The target was a bacterial HNH endonuclease: MAAWLYDKYPYIKSYLDKPKSLEELQRNVGKLEKGYEVHHIVEQTSAERDGYSREDIDAPDNLVRIPTLKHWEITGWYMAPRKDYSGLSPREYLRGKSWDVRRKVGLDALRKFEVLKP

The starting nanobody, numbered sequentially along its chain, was: QVQLVESGGGLVQAGGSLKVSCAASGRTYYLAQAAWFRQAPGKEREFVSGIIFDFLFGYADSVKGRFTISRDNTKNTVSLQMDSLKPEDTAVYYCAAGAEINLDFSQEKSYDYWGQGTQVTVSS

Co-folded model of the target and the binder:
């Protein structure tokens, strides 16, 4: 059963990308390509709510370019209760946490969804 | 744990229309994909339609052009609008959902959660 339409093919293709290095994901941020979008390593919603500046949130070392559908999956992952976080969602777990803890969670998510190399 | 509950099944005459809906409840409401499957008496359960987020969707050939899948993330519901119904559409319709994307969305193994089903009967 065919699952895609022609205008959706780039999003399916990018979803199947092999994992990349952090350097490559960050280098690609300036490249506009259908099927990809810019993603924050430290999640912007929770960080902004906890008082981190837009300057830090949008700094180049916090940005990667990833497949669009992976970005949406990771967004959902942040919202769902997880055993690894004692029944909290990752977004709930991160309330009040440091930038470094947030960054570790963000990098772990990128590895979990096979965007970032182990 | 996610629970899926179907509604909207019933009896309809051939050529008519019916809408079945699926509501997800529980702690997690952010499901990446959903689908409808159906099972007629004496037959294996078969894929009808699937949706990933509200972006990618597909249909079995037998229903293409007649059925429309849609999703309302604010109510955490997935619906199947069924038009131009035929007696061979008679089946129990099952809602299925998964927390992560699997691009083989016609496959039952791609879905973690299943509803109990709702009967749709199309009379001639």
């Amino acid at each position: 059963m065919a699952a895609w339409l022609y205008d959706k093919y780039p999003y399916i293709k990018s979803y199947l990308d092999k994992p990349k290095s952090l350097e490559e994901l960050q280098r690609n941020v300036g490249k506009l390509e259908k099927g990809y979008e810019v993603h924050h390593i430290v999640e912007q919603t929770s960080a902004e709510r906890d008082g981190y500046s837009r300057e830090d949130i949008d700094a180049p070392d916090n940005l990667v370019r990833i497949p669009t559908l992976k970005h949406w999956e990771i967004t959902g992952w942040y919202m769902a209760p997880r055993k690894d976080y004692s029944g909290l969602s990752p977004r709930e777990y991160l309330r009040g946490k440091s930038w470094d803890v947030r960054r570790k969670v963000g990098l772990d998510a990128l590895r979990k969804f096979e965007v970032l190399k182990p | 744990q996610v629970q899926l509950v179907e509604s909207g099944g019933g009896l309809v005459q051939a050529g008519g229309s019916l809408k079945v809906s699926c509501a997800a409840s529980g702690r997690t409401y952010y499901l990446a994909q959903a689908a409808w499957f159906r099972q007629a008496p004496g037959k294996e359960r078969e894929f009808v339609s699937g949706i990933i987020f509200d972006f990618l969707f597909g249909y079995a050939d037998s229903v293409k052009g007649r059925f429309t899948i849609s999703r309302d993330n604010t109510k955490n519901t997935v619906s199947l609008q069924m038009d131009s119904l035929k007696p061979e559409d008679t089946a129990v319709y099952y809602c299925a959902a998964g927390a992560e994307i699997n691009l083989d969305f016609s496959q039952e193994k791609s879905y973690d959660y299943w509803g109990q089903g709702t009967q749709v009967t199309v009379s001639s």

Nothing here was measured, as all structures and outcomes came from computational prediction.

The first mutant carried F55M/S106T. In the binder, Phe55 of CDR2 had rested against the target's Lys8, Tyr11 and Trp72, and Ser106 of CDR3 against its Met1. The pair scored level with the starting design and was not kept. Met55 retained Tyr11 and Trp72 but lost Lys8, Thr106 made no lasting contact, and binder Phe105 reached target Ala2. A flexible hydrophobic side chain seemed tolerable at 55.

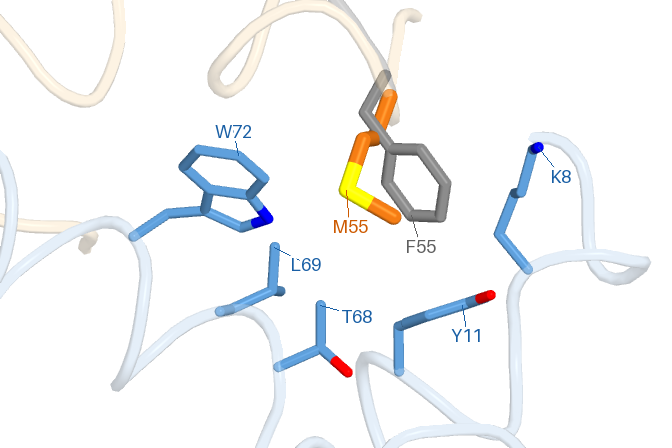
F55M, with the old side chain gray, the new one orange, and target residues including Lys8, Tyr11 and Trp72 blue. Only one of the repeated predictions is pictured each time, with dashes for its possible hydrogen bonds; the text follows the consensus of the predictions, so the two can differ.

F55Y added a hydroxyl to the same ring, beside target Lys8, Tyr11 and Trp72. Computed binding went down. Tyr55 exchanged the Lys8 contact for target Leu69, perhaps because a polar tip sat poorly on this largely nonpolar patch.

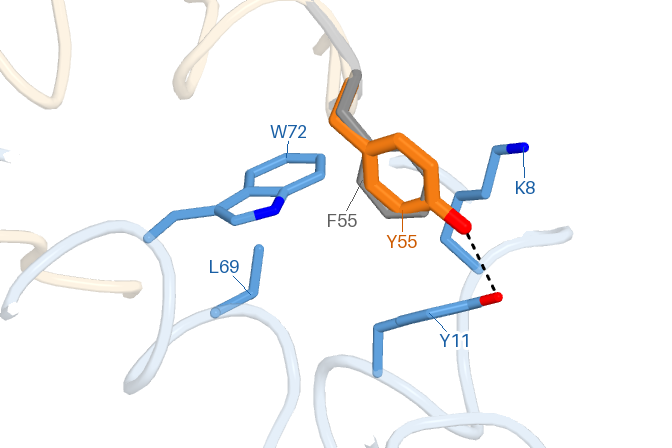
F55Y with target Lys8, Tyr11, Leu69 and Trp72.

F55L/L103F replaced that ring again, along with CDR3's Leu103, which had touched target Tyr15 and Leu16. The predicted effect was positive, and this became the best design so far. Leu55 kept the phenylalanine's partners, while Phe103 lay against target Ile12, Tyr15 and Leu69. The larger side chain at 103 may have bridged these helical residues better, though neither substitution was tested alone.

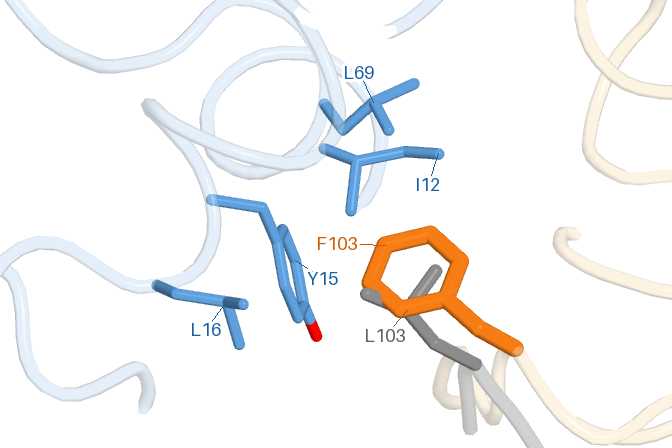
L103F with target Ile12, Tyr15, Leu16 and Leu69.

F53Y/F103W enlarged two binder aromatics: Phe53 in CDR2, which met target Leu69, Trp72 and Glu73, and the newly placed Phe103. It scored below the best design so far. Both rings kept their partners, but the binder shifted and its Ile101 lost a backbone hydrogen bond to Glu73, suggesting that at least one site lacked room.

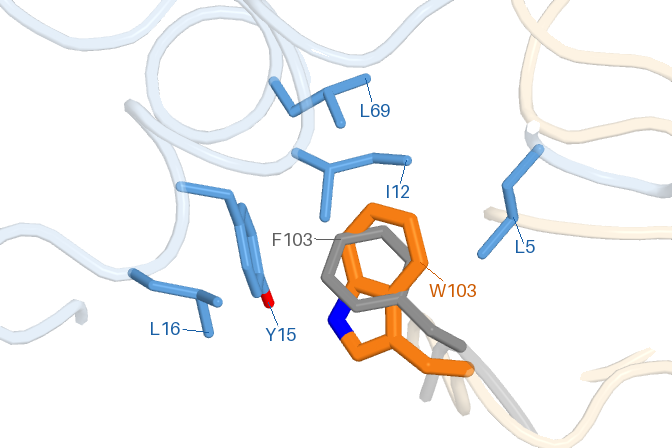
F103W among target residues including Ile12, Tyr15 and Leu69.

Next came F57L/I101T. Phe57 in CDR2 had only grazed target Trp4, whereas Ile101 in CDR3 had nestled against target Tyr15, Leu69 and Glu73. Computed binding fell sharply. Leu57 remained marginal, and Thr101 kept the backbone bond and added hydrogen bonds to Tyr15 and Glu73, but lost Leu69. Those bonds probably failed to repay the cost of burying a hydroxyl, although F57L could have contributed.

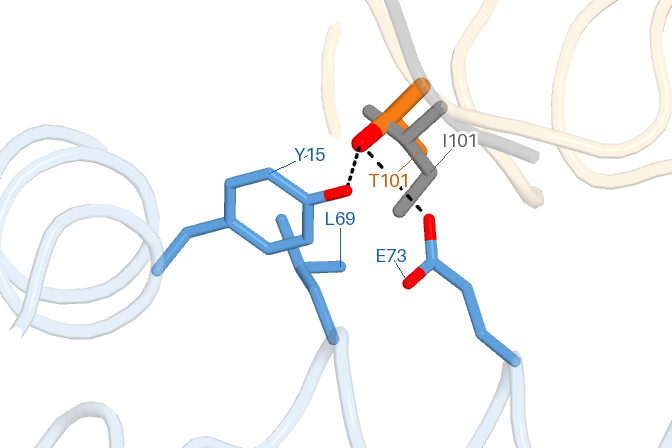
I101T with target Tyr15, Leu69 and Glu73.

Y59R altered a CDR2 tyrosine that had no stable contact with the target. The predicted effect was negative. Arg59 merely brushed target Met1, and the contacts did not explain the loss.

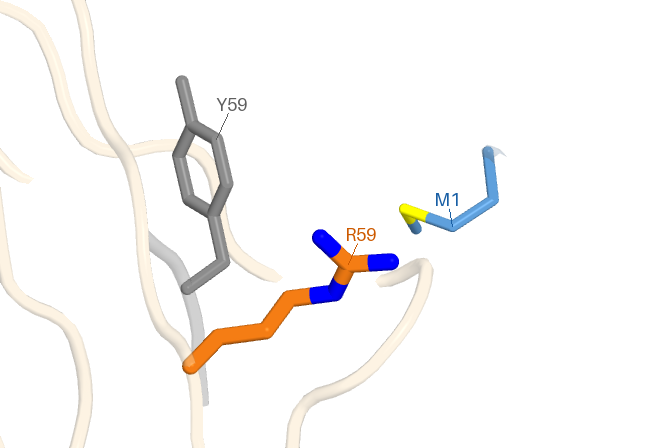
Y59R with target Met1.

F53L/D54E removed the binder ring lying against target Leu69, Trp72 and Glu73 and lengthened its neighbor Asp54, which had no regular partner. The mutant scored far below the best design so far. It could not be placed reliably on the target, so no new contacts could be read. Loss of the broad aromatic face was a plausible cause, but could not be separated from D54E.

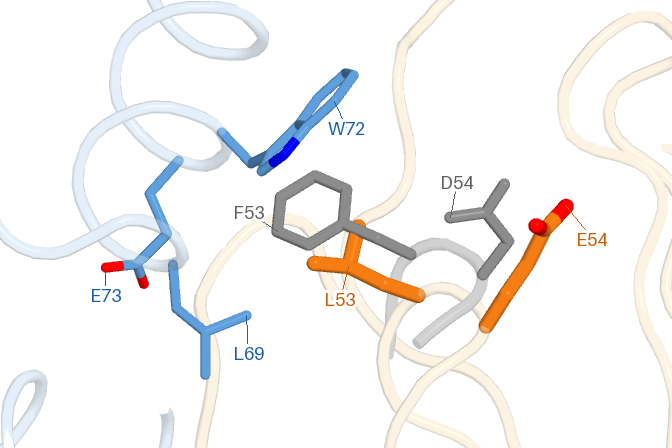
F53L/D54E with target Leu69, Trp72 and Glu73.

Y59W/F105W put tryptophans at a CDR2 and a CDR3 position, neither of which consistently touched the target. Computed binding held steady, and the pair was dropped. Trp59 skimmed target Met1 and Trp4, while Trp105 found no partner, so the added bulk apparently buried little. Elsewhere, binder Glu100 gained target Phe113, and binder Phe103 lost target Leu69.

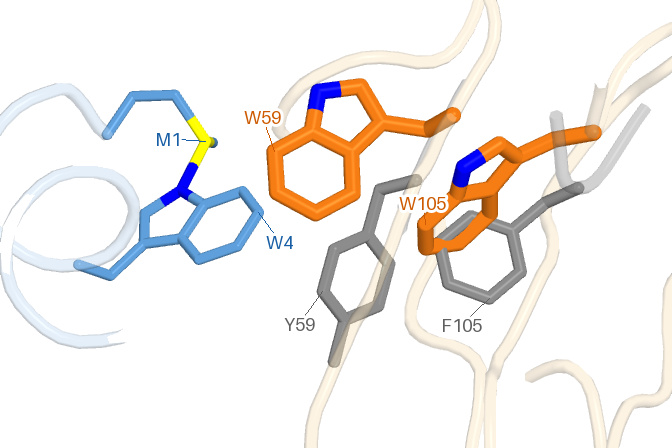
Y59W/F105W with target Met1 and Trp4.

F105I swapped the same unengaged CDR3 ring for a branched aliphatic chain. The predicted effect was neutral, and phenylalanine stayed. Ile105 also remained off the target. The backbone bond from binder Ile101 to target Glu73 disappeared, suggesting that its loss alone need not be costly.

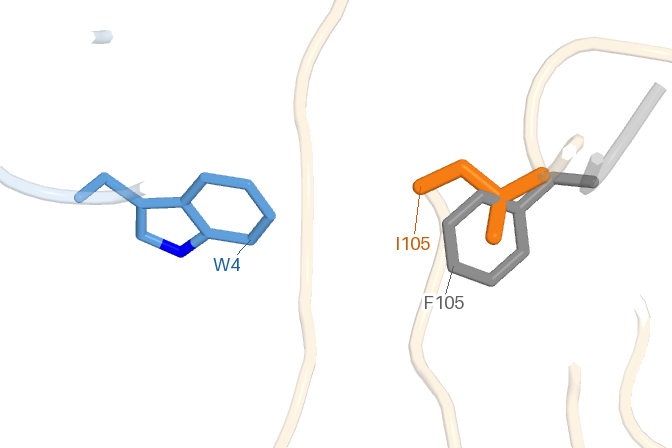
F105I with target Trp4.

L55Q placed an amide where the binder's leucine had met target Lys8, Tyr11 and Trp72. Computed binding dropped. Gln55 held only Tyr11, and as the binder moved, its Phe53 lost target Leu69 and its Ile101 lost the backbone bond to target Glu73. A nonpolar residue at 55 probably helped seat both loops.

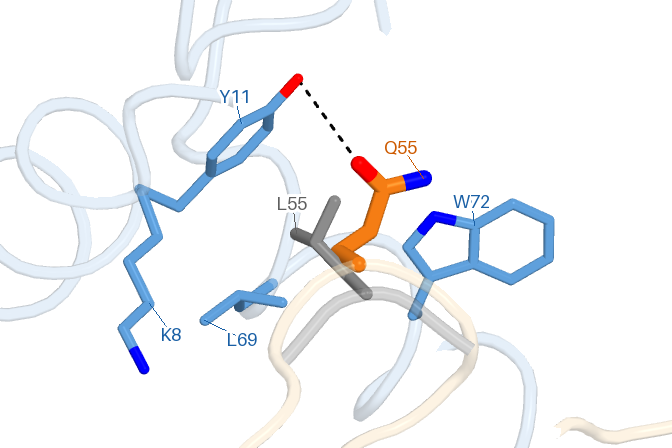
L55Q with target Lys8, Tyr11, Leu69 and Trp72.

L55D/F105Q put a charge in that leucine's place and an amide at the free Phe105. This mutant scored below the best design so far. Asp55 touched target Tyr11 and hydrogen-bonded to Trp72, and Gln105 bonded to target Lys8. The binder shifted, bringing its Tyr29 to target Pro81 and its Leu56 to Tyr11, but breaking the backbone bond of its Ile101. The new polar contacts apparently could not replace hydrophobic packing at 55.

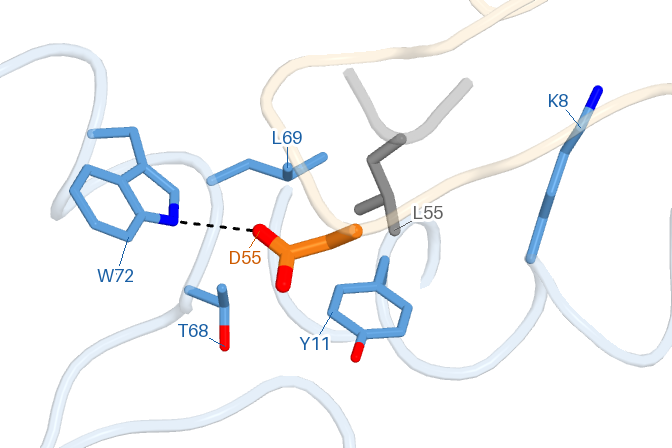
L55D among target residues including Lys8, Tyr11 and Trp72.

F57Y added a hydroxyl to the CDR2 ring at the edge of target Trp4. Predicted binding was essentially unchanged, and the substitution was left behind. Tyr57 made the same faint contact, probably with its hydroxyl in solvent.

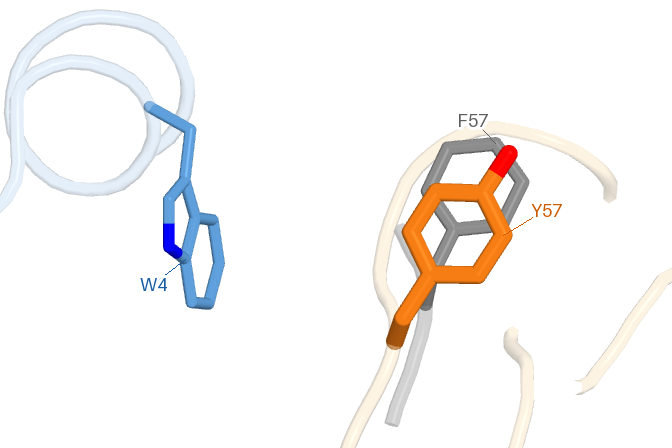
F57Y with target Trp4.

G58M gave a side chain to a CDR2 glycine with no persistent target contact. It scored on a par with the best design so far and was not adopted. Met58 found no partner either, so the position seemed to lie outside the interface.

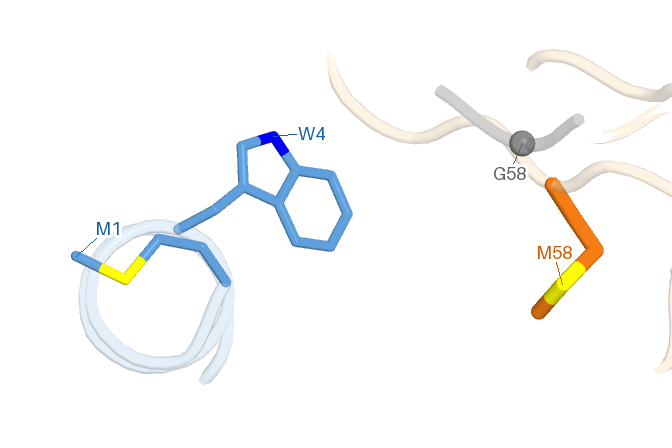
G58M with target Met1 and Trp4.

I101Q changed only the CDR3 isoleucine lodged against target Tyr15, Leu69 and Glu73. The predicted effect was strongly negative. No dependable bound arrangement emerged. Together with the threonine mutant, this suggested that the site disfavored polar side chains, and glutamine's length may have added to the problem.

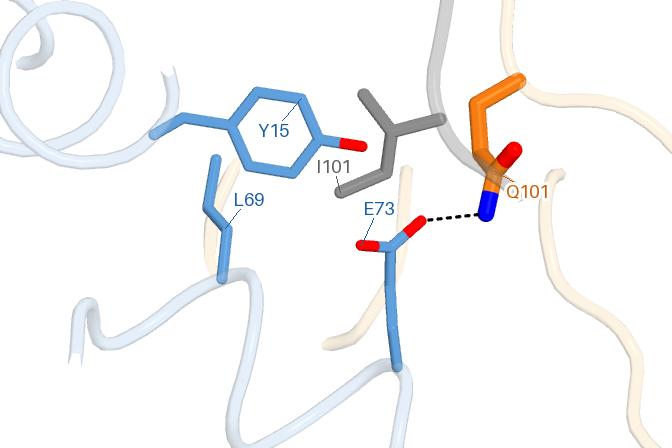
I101Q with target Tyr15, Leu69 and Glu73.

T28W/I101L combined an isomer of that isoleucine with a change at CDR1's Thr28, which had lightly touched target Met79. Computed binding went down. Trp28 settled against Met79, and Leu101 kept the isoleucine's packing partners but lacked the backbone bond to target Glu73. Branching next to the backbone may have suited 101 better, though the tryptophan's share was unknown.

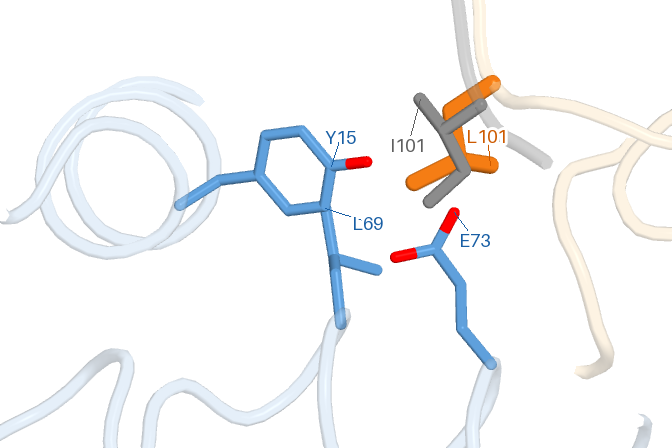
I101L with target Tyr15, Leu69 and Glu73.

E100Q neutralized a CDR3 glutamate on the fringe of target Glu73, Lys112 and Phe113. The prediction hardly moved, so glutamate was retained. Gln100 leaned on Phe113, but removing the negative charge near Glu73 did not appear to be enough for a gain.

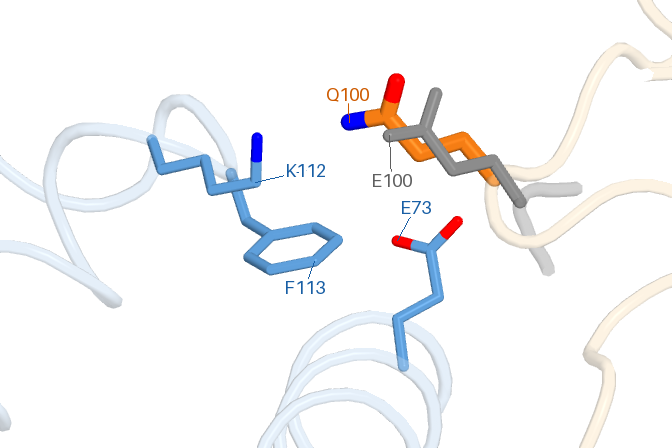
E100Q with target Glu73, Lys112 and Phe113.

E100R reversed the charge of the same loosely engaged glutamate. Computed binding went up, making this the best design so far. Arg100 formed a salt bridge with target Glu73 and lay against Phe113, while binder Tyr29 gained target Pro81. Since glutamine had also reached Phe113 without benefit, the charge pairing was the likely reason.

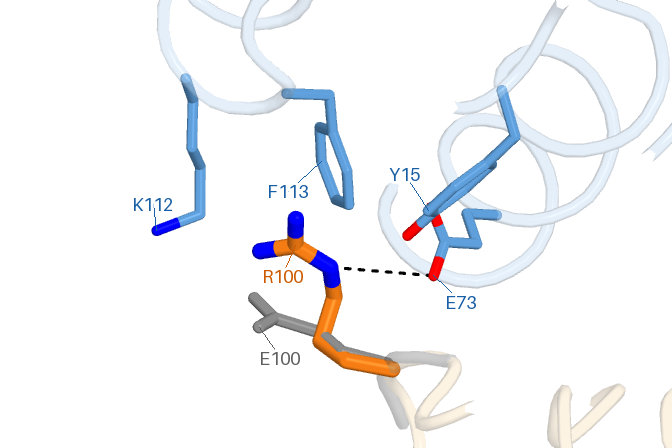
E100R with target Tyr15, Glu73, Lys112 and Phe113.

Y30G/I101V trimmed CDR1's Tyr30, then resting on target Met79, and CDR3's Ile101, still against target Tyr15, Leu69 and Glu73. The mutant scored above the best design so far and replaced it. Gly30 just reached target Gly76, and Val101 gave up Leu69 but kept Tyr15, Glu73 and the backbone bond. Binder Arg100 added a hydrogen bond to Tyr15 and packing against Glu73, while binder Tyr29 left target Ala80 and Pro81. The smaller residues may have let CDR3 settle more closely, but neither could be credited alone.

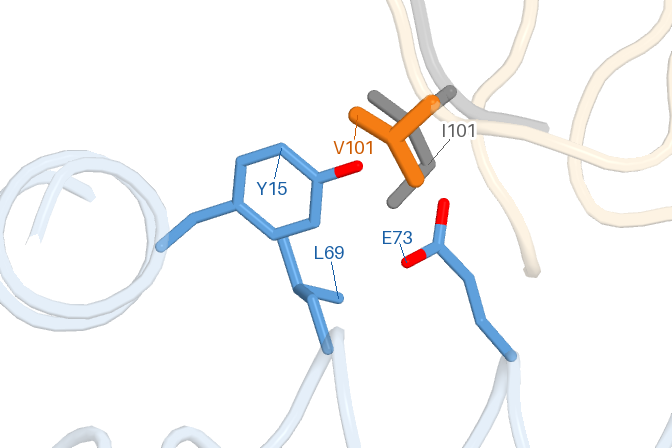
I101V with target Tyr15, Leu69 and Glu73.

The best design overall carried Y30G/F55L/E100R/I101V/L103F, had a confidently modelled interface, and scored far above the start in predicted binding: QVQLVESGGGLVQAGGSLKVSCAASGRTYGLAQAAWFRQAPGKEREFVSGIIFDLLFGYADSVKGRFTISRDNTKNTVSLQMDSLKPEDTAVYYCAAGARVNFDFSQEKSYDYWGQGTQVTVSS

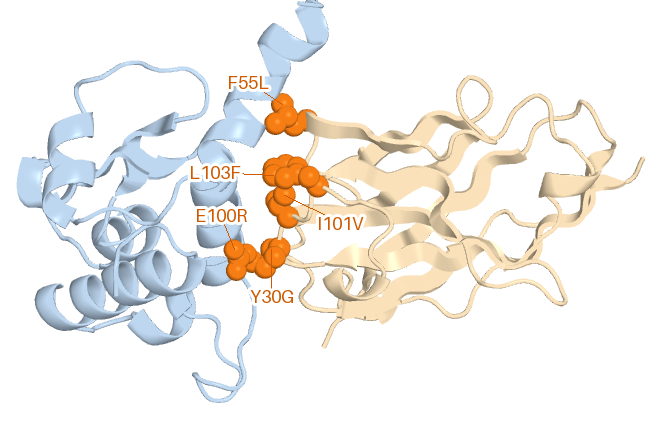
The final complex, with the target pale blue, the binder pale orange, and side chains differing from the start as orange spheres.

Overall, the predictions favored a binder that laid nonpolar side chains across the target's helices and paired a positive charge with target Glu73. In CDR2, that meant Phe53 against target Leu69, Trp72 and Glu73, a hydrophobic residue such as Leu55 against target Lys8 and Tyr11, and Leu56 against target Trp4, Lys8 and Ile12. In CDR3, it meant Arg100 for the salt bridge, valine or isoleucine at 101 beside target Tyr15, and Phe103 across target Ile12, Tyr15 and Leu69. In CDR1, the unvaried Arg27 met target Pro81 and Glu92, and Tyr29 met target Met79. Substitutions at binder positions 57, 58, 59 and 105 brought no predicted gain. The predictions argued against polar groups at 55 or 101, even when they made new hydrogen bonds, and against arginine at 59. On the evidence of paired substitutions only, they also disfavored losing the ring at 53 or enlarging the rings at 53 and 103.